Q: What surface of the target does the binder cover?

A: The target is a polymerase nucleotidyl transferase domain-containing protein, or possibly one domain of it. The surface in question spans several strands, along with the helices and loops beside them, and mixes hydrophobic side chains with polar ones. Every structure and outcome here comes from prediction, with no binding measured.

Q: The target sequence is: MSKIATVEDGVRLCKQLYPLLKTVGLFPALSGGLLYKEGERKDIDIVIFRHRQDLEAFEMNDVIVQVCFKACGVEITNFYGFVTKAKWEGFDVDFFNPETKITNLEDVYE

The starting binder, an 80-residue minibinder, is: GEEIEIEEVQFGDYRLVFEIDRSKKDKNGNIFVKMILERPDPDDPDKYVEVSSQHFPVPPDFSLLFIDENGNEIRLRLEQ

This is the structural model for those sequences.
Amino acid sequence: MSKIATVEDGVRLCKQLYPLLKTVGLFPALSGGLLYKEGERKDIDIVIFRHRQDLEAFEMNDVIVQVCFKACGVEITNFYGFVTKAKWEGFDVDFFNPETKITNLEDVYE
Amino acid sequence: GEEIEIEEVQFGDYRLVFEIDRSKKDKNGNIFVKMILERPDPDDPDKYVEVSSQHFPVPPDFSLLFIDENGNEIRLRLEQ
Repeated sequence: MSKIATVEDGVRLCKQLYPLLKTVGLFPALSGGLLYKEGERKDIDIVIFRHRQDLEAFEMNDVIVQVCFKACGVEITNFYGFVTKAKWEGFDVDFFNPETKITNLEDVYE
Repeated sequence: GEEIEIEEVQFGDYRLVFEIDRSKKDKNGNIFVKMILERPDPDDPDKYVEVSSQHFPVPPDFSLLFIDENGNEIRLRLEQ
């Protein structure tokens, strides 16, 4: 059973992730139900963007990306291509790579 | 509609550009947003070049919250 998240939990995770992801050409943004539905949610949803033109497309299972998550105490539990499931401080976290091919994007944000 | 809404947000050295076309909705009421990440052109500092772009179907109240290393928060919120 996972913790129930608030926006403040999502913001704190993003603040921890940003300096590490920046070193590998990436940056996070909080999204999902915490933002657009407001209130308490079971999941923290985070989108990961690439910010370097010379960086080829990234994968969430790249070793260097996983090192950044592990350094922040993020434990990846599953890879589903367009969504990566993880745990952080007892919260459920979903990571999304918008550059991943998605056949039905509306299912991602449910 | 024929109106394209454009929102620009500065984020560190980057510019995020959102193109929102509220006239095109899927059967669930989601709208498609094009998100464009731009950076300064290394050959012309007064210009920006596109780094990446993606299209998403999003709920009408979709939001993104960007938090930089200094704790500055930049929210993009879509409303109908």

Each mutant is compared with the reference, meaning the best design so far. How does binding shift, if at all, with Phe62→Ala and Ser63→Thr in the binder?

A: It is predicted to shift downward. Both positions lie in the binder's fifth strand, where the substitutions remove an aromatic ring and add a methyl group. Neither the starting design nor this mutant settles into a reliable pose, so contacts cannot explain the drop.

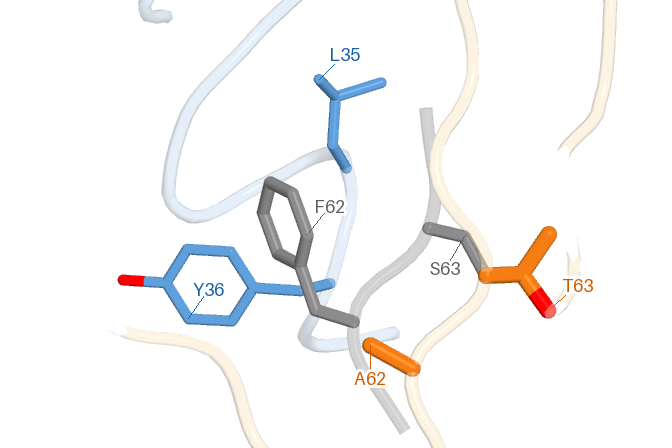
Phe62→Ala and Ser63→Thr near target Leu35 and Tyr36, with the old binder laid onto the new pose; old side chains are gray, new ones orange and target residues blue. In every panel, a dashed line is a polar contact in that particular model; a bond that most other predictions lack is treated as absent in the text.

Q: Does Ser63→Thr with Leu65→Ile leave binding intact?

A: No, the prediction is that it impairs binding. Both new side chains branch close to the backbone, which generally suits a strand, but the binder still has no dependable placement.

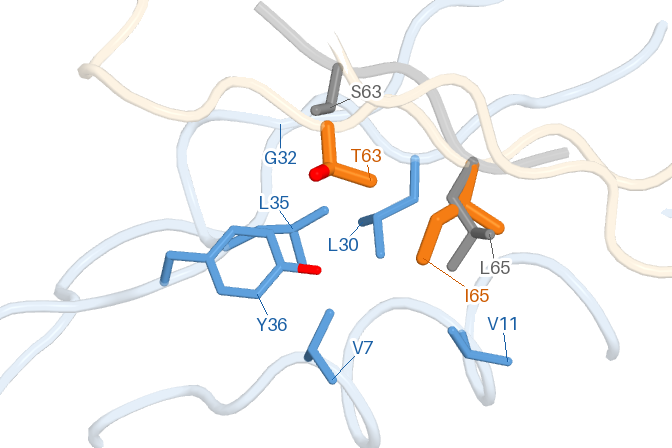
Leu65→Ile and Ser63→Thr, with target Val11, Leu30, Leu35 and Tyr36.

Q: Do Asp26→Glu and Asp68→Phe strengthen or weaken the complex?

A: They weaken it, as modelled. One lengthens an acidic side chain in a loop, and the other replaces a fifth-strand acid with a hydrophobic ring. The pose remains too uncertain to say what either touches.

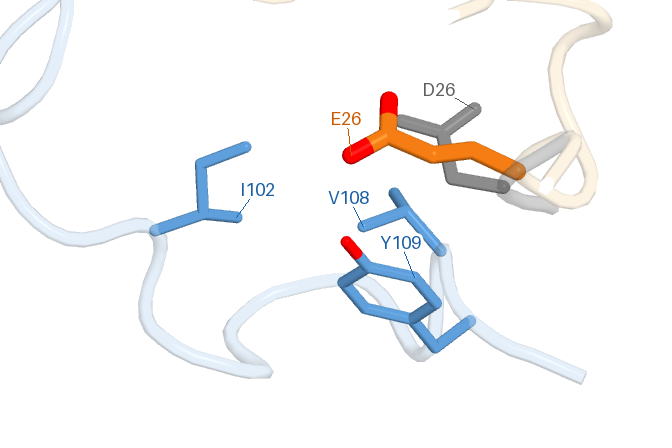
Asp26→Glu near target Ile102, Val108 and Tyr109, with the old binder laid onto the new pose.

Q: Would Gln54→Tyr with Asp68→Gly tighten or loosen the grip on the target?

A: It is expected to loosen it. Tyrosine adds bulk to the fourth strand, while glycine makes the fifth more flexible. Glycine often destabilizes strands, but with no trustworthy pose that is only a possible cause.

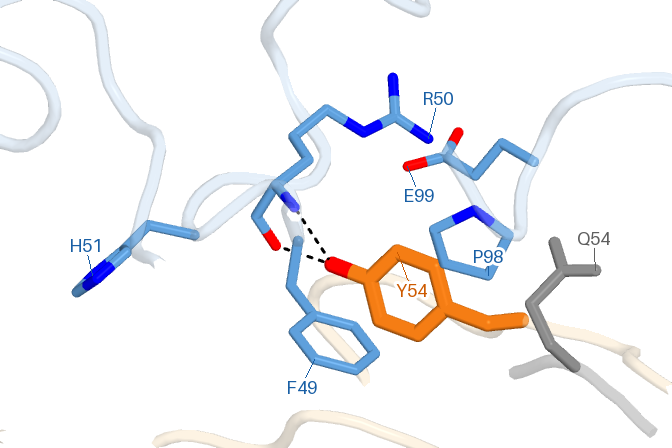
Gln54→Tyr, with target Phe49, Arg50, His51, Pro98 and Glu99.

Q: How does binding shift with Leu37→Phe, Asp68→Arg and Arg77→Phe?

A: Computed binding shifts downward. The third and sixth strands each gain a ring, position 68 reverses its charge, and the placement stays unresolved. Mutants replacing Asp68 have now fared worse with phenylalanine, glycine and arginine, though always alongside other substitutions.

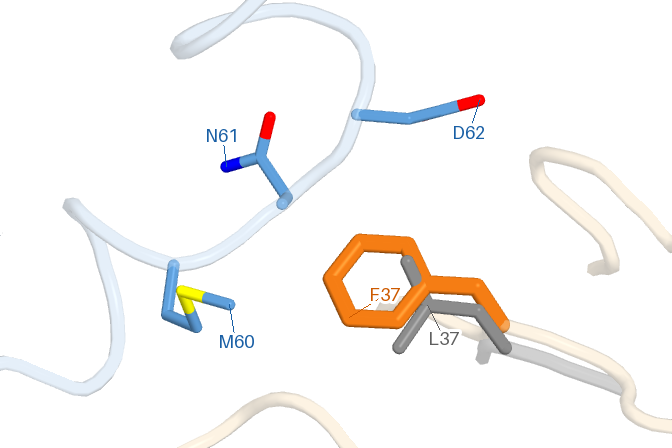
Leu37→Phe near target Met60, Asn61 and Asp62, with the old binder laid onto the new pose.

Q: Do Leu16→Tyr, Leu65→Met and Arg77→Ala leave binding intact?

A: Yes, predicted binding is essentially untouched, although this mutant does take a defined pose. Binder Tyr16, in the second strand, rests against target Phe49 and hydrogen bonds to the backbone of target Arg50. Binder Met65 lies against target Leu30 and Leu35 and forms a backbone-to-backbone hydrogen bond with that Leu30. Ala77 makes no lasting contact. These plausible contacts bring no overall advantage, so the starting design remains the reference.

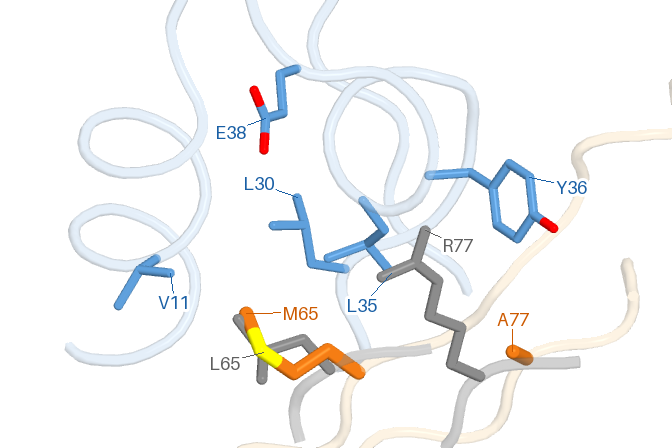
Leu65→Met and Arg77→Ala, with target Val11, Leu30, Leu35, Tyr36 and Glu38.

Q: Do Arg39→Gln and Ile67→Leu strengthen or weaken the complex?

A: They are predicted to weaken it. The third strand loses a positive charge, and a hydrophobic side chain in the fifth changes shape. There is no reliable pose from which to read a cause.

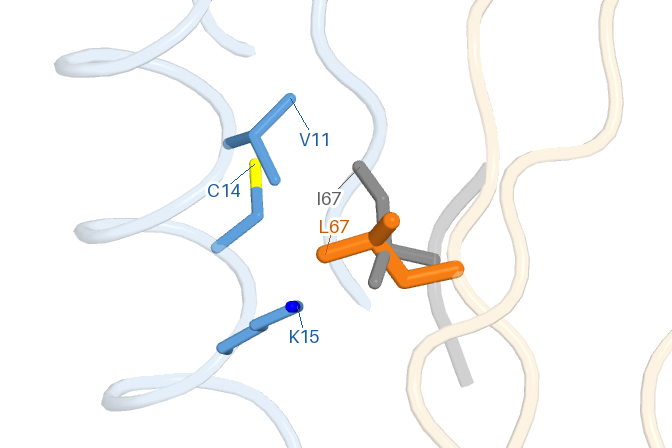
Ile67→Leu, with target Val11, Cys14 and Lys15.

Q: Would Asn28→His with Leu65→Phe tighten or loosen the grip?

A: Loosen it, by the prediction. A loop amide becomes an imidazole and a strand leucine becomes a larger ring. As with isoleucine at position 65, no clear binding arrangement emerges.

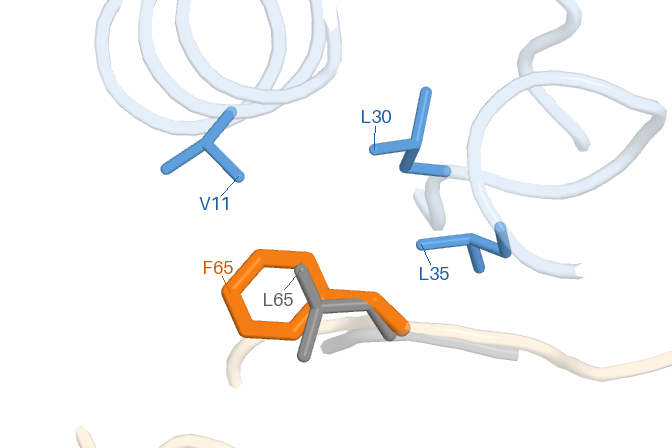
Leu65→Phe, with target Val11, Leu30 and Leu35.

Q: How does binding shift with Leu64→Tyr and Ile74→Val?

A: Predicted binding shifts sharply upward. The binder takes a defined pose, with Tyr64 of its fifth strand nestled against target Ser31, Val47 and Phe49. Val74, in the sixth strand, has no persistent contact with the target.

A broad aromatic ring plausibly covers this largely hydrophobic patch better than leucine does. That makes Tyr64 the likelier contributor, but the two substitutions are not separated, and Val74 could act through the fold. Both are carried into the new reference.

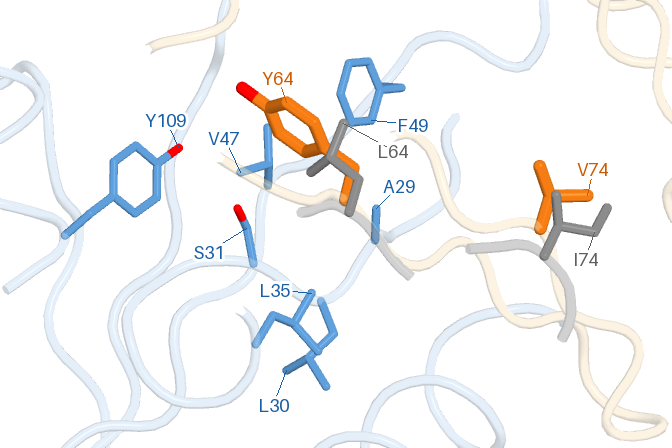
Leu64→Tyr and Ile74→Val, with target Ala29, Leu30, Ser31, Val47 and Phe49.

Q: Do Met35→Leu and Arg39→Ala leave binding intact?

A: Yes, and they are predicted to improve it. Both sit in the binder's third strand. Its Met35 touches target Phe27 and Phe49, whereas the leucine keeps only Phe49. Position 39 has no steady contact before or after. Elsewhere, binder Gln54 comes to rest on target Glu99, and binder Leu65 stops packing against target Leu30.

Leucine is less flexible than methionine and may sit more firmly against the ring, but the contacts do not clearly account for the gain. This mutant becomes the reference.

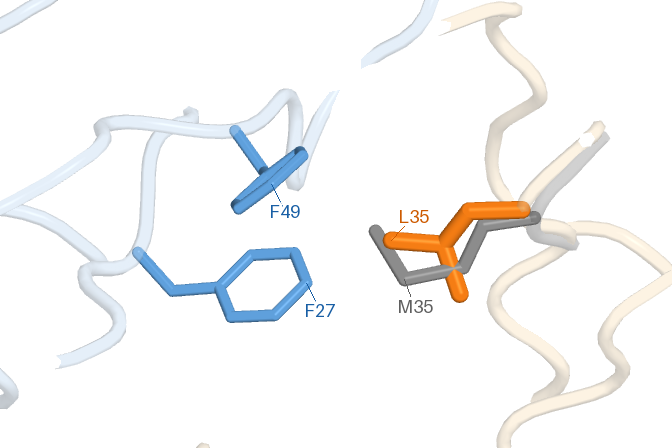
Met35→Leu, with target Phe27 and Phe49.

Q: Do Asp61→Asn and Glu79→Pro strengthen or weaken the complex?

A: They weaken it greatly in the prediction. Binder position 61, in the fifth strand, only grazes target Tyr36 with either side chain, and position 79, in a loop at the chain's end, has no lasting contact.

The changes appear elsewhere. Binder Tyr14 loses its hydrogen bond to target Lys22 and its packing on target His51, and binder Ser52 moves its packing from target Arg50 to His51. Binder Ser53 gains a backbone hydrogen bond to that Arg50, and binder Leu65 regains target Leu30. Losing Tyr14's hold may matter, though why these substitutions disturb it is unclear.

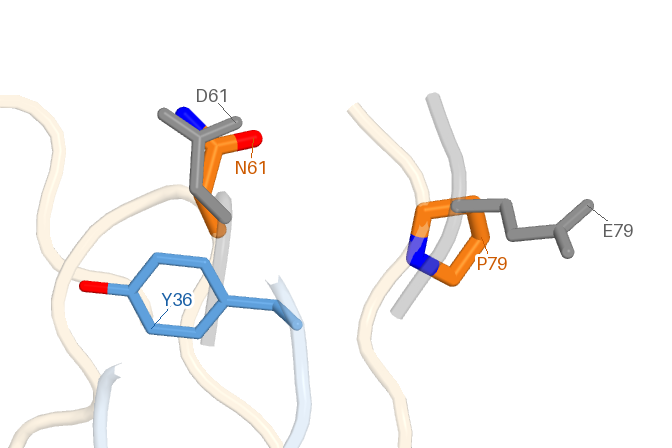
Asp61→Asn and Glu79→Pro, with target Tyr36.

Q: Would Asp61→Asn with Leu76→Phe tighten or loosen the grip?

A: The modelled grip loosens. Asn61 again just brushes target Tyr36, and position 76, in the sixth strand, does not engage the target as either residue. Binder Ser52 again loses its packing on target Arg50, while binder Ser53 and Leu65 make the same gains as in the previous mutant. Tyr14 keeps its contacts, which may be why this drop is smaller.

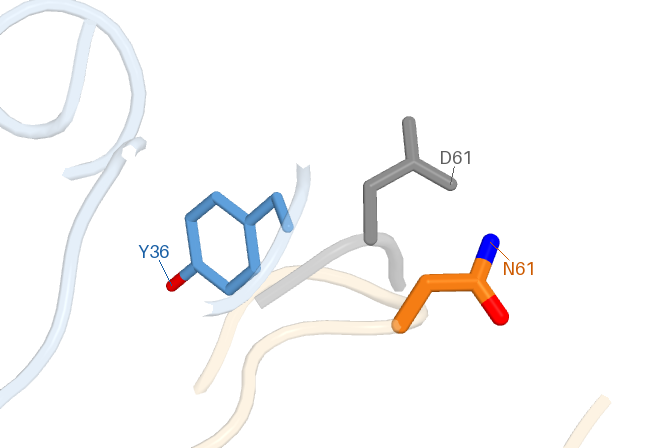
Asp61→Asn, with target Tyr36.

Q: How does binding shift with Glu7→Ile, Asp61→Asn and Leu76→Phe together?

A: It shifts upward in the prediction. Positions 7 and 76 make no steady target contact, and Asn61 remains marginal. Yet binder Asn28 gains a hydrogen bond to the backbone of target Thr103, and binder Pro57 and Pro59 both settle against target Leu105. Binder Gln54 gives up packing on target Glu99, and binder Leu65 on target Leu35.

Only Glu7→Ile distinguishes this mutant from the previous one, so it makes the difference in this background. Isoleucine favors strands and may steady the binder's first strand, indirectly adjusting the fit. All three substitutions enter the reference.

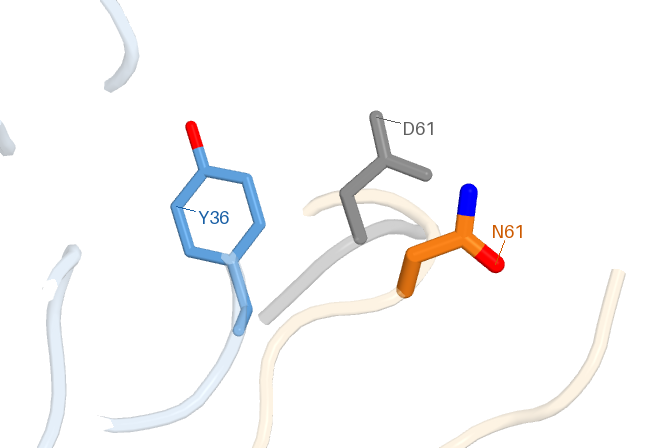
Asp61→Asn, with target Tyr36.

Q: Do Phe66→Arg and Asp68→Glu leave binding intact?

A: No, they severely impair predicted binding, and the binder no longer has a reliable pose. In the reference, its fifth strand places Phe66 against target Phe27, Ala29 and Phe49, and Asp68 against target Tyr18. Putting charged arginine on that hydrophobic patch is the likely problem, although the longer acid at 68 may contribute.

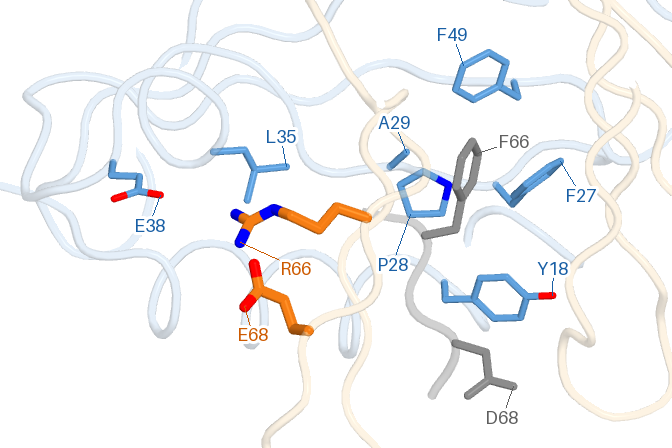
Phe66→Arg and Asp68→Glu, with the mutant laid onto the reference pose near target Tyr18, Phe27, Ala29 and Phe49.

Q: Do Tyr14→Met and Phe62→Leu strengthen or weaken the complex?

A: The computed complex is weaker. Binder Tyr14, in the second strand, hydrogen bonds to target Lys22 and packs against both Lys22 and His51. Methionine, lacking the ring and hydroxyl, keeps only His51. Binder Leu62 still reaches target Tyr36 and Tyr109, as the phenylalanine does, though with a smaller surface.

Binder Leu16 also loses target Phe27. A new backbone pairing between binder Val51 and target Gln53, and packing of binder Tyr64 on target Phe49, apparently do not compensate. The reference stays.

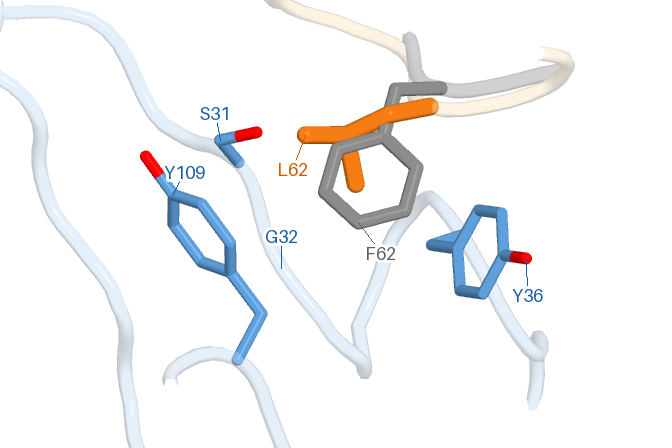
Phe62→Leu, with target Ser31, Gly32, Tyr36 and Tyr109.

Q: Would Tyr14→Gln, Pro57→Glu and Phe62→Val tighten or loosen the grip?

A: They are expected to loosen it considerably. Binder Gln14 hydrogen bonds to target Tyr18 but abandons Lys22 and His51. Glu57, in the fourth strand, loses the proline's packing on target Pro98 and Leu105, a nonpolar surface that poorly suits a charge. The smaller Val62 keeps target Tyr36 but not Tyr109.

The hydrogen bonds from binder Asn28 to target Thr103 and from binder Gln54 to target Glu99 also go, as does binder Ser52's packing on target Arg50. Gln54 now packs on Glu99, and binder Val51 and Ser53 gain backbone hydrogen bonds to target Gln53 and Arg50, respectively. With several sites eroded at once, no single substitution can be blamed.

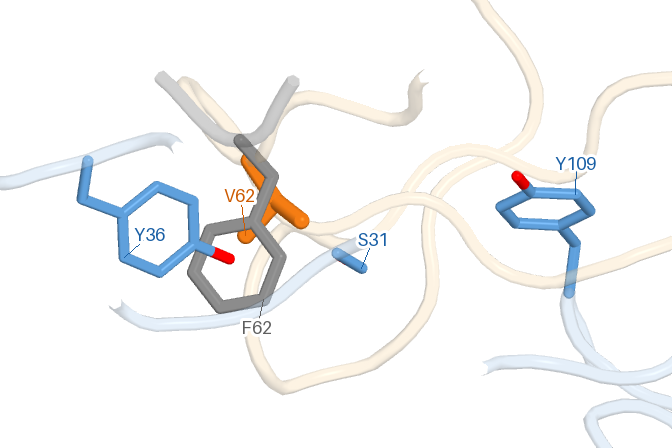
Phe62→Val, with target Ser31, Tyr36 and Tyr109.

Q: Which design is best overall?

A: The one carrying Glu7→Ile, Met35→Leu, Arg39→Ala, Asp61→Asn, Leu64→Tyr, Ile74→Val and Leu76→Phe. Its interface is confidently modelled, and its predicted binding is far better than the starting design's.

Its sequence is: GEEIEIIEVQFGDYRLVFEIDRSKKDKNGNIFVKLILEAPDPDDPDKYVEVSSQHFPVPPNFSYLFIDENGNEVRFRLEQ

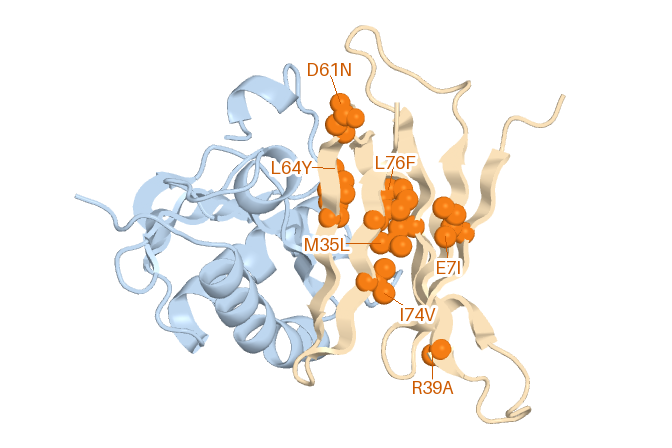
The whole final complex, with the target pale blue, the binder pale orange and side chains that differ from the start as orange spheres.

Q: What does this target want from a binder?

A: The predictions favor hydrophobic cover for target Phe27, Ala29, Val47 and Phe49, supplied by aromatic Tyr64 and Phe66 on the binder, supported by its Leu16, Leu35, Leu37 and Phe56. Along the fifth strand, binder Ser63 and Leu65 make backbone hydrogen bonds with target Ser31 and Leu30, and binder Ile67 lies against target Val11 and Lys15.

Around that center, they favor a tyrosine at binder position 14 for target Lys22 and His51, an aromatic ring at 62 for target Tyr36 and Tyr109, and nonpolar prolines at 57 and 59 for target Leu105. Polar binder residues add hydrogen bonds: Ser52 and Gln54 to the backbone of target Arg50, Gln54 to target Glu99, and Asn28 to the backbone of target Thr103.

They disfavor charges at binder positions 57 and 66, smaller side chains at 14 and 62, and replacing Asp68, although each of those lessons comes from combined substitutions. They also favor attention to positions away from the interface, such as binder Ile7, which can change the predicted fit without touching the target.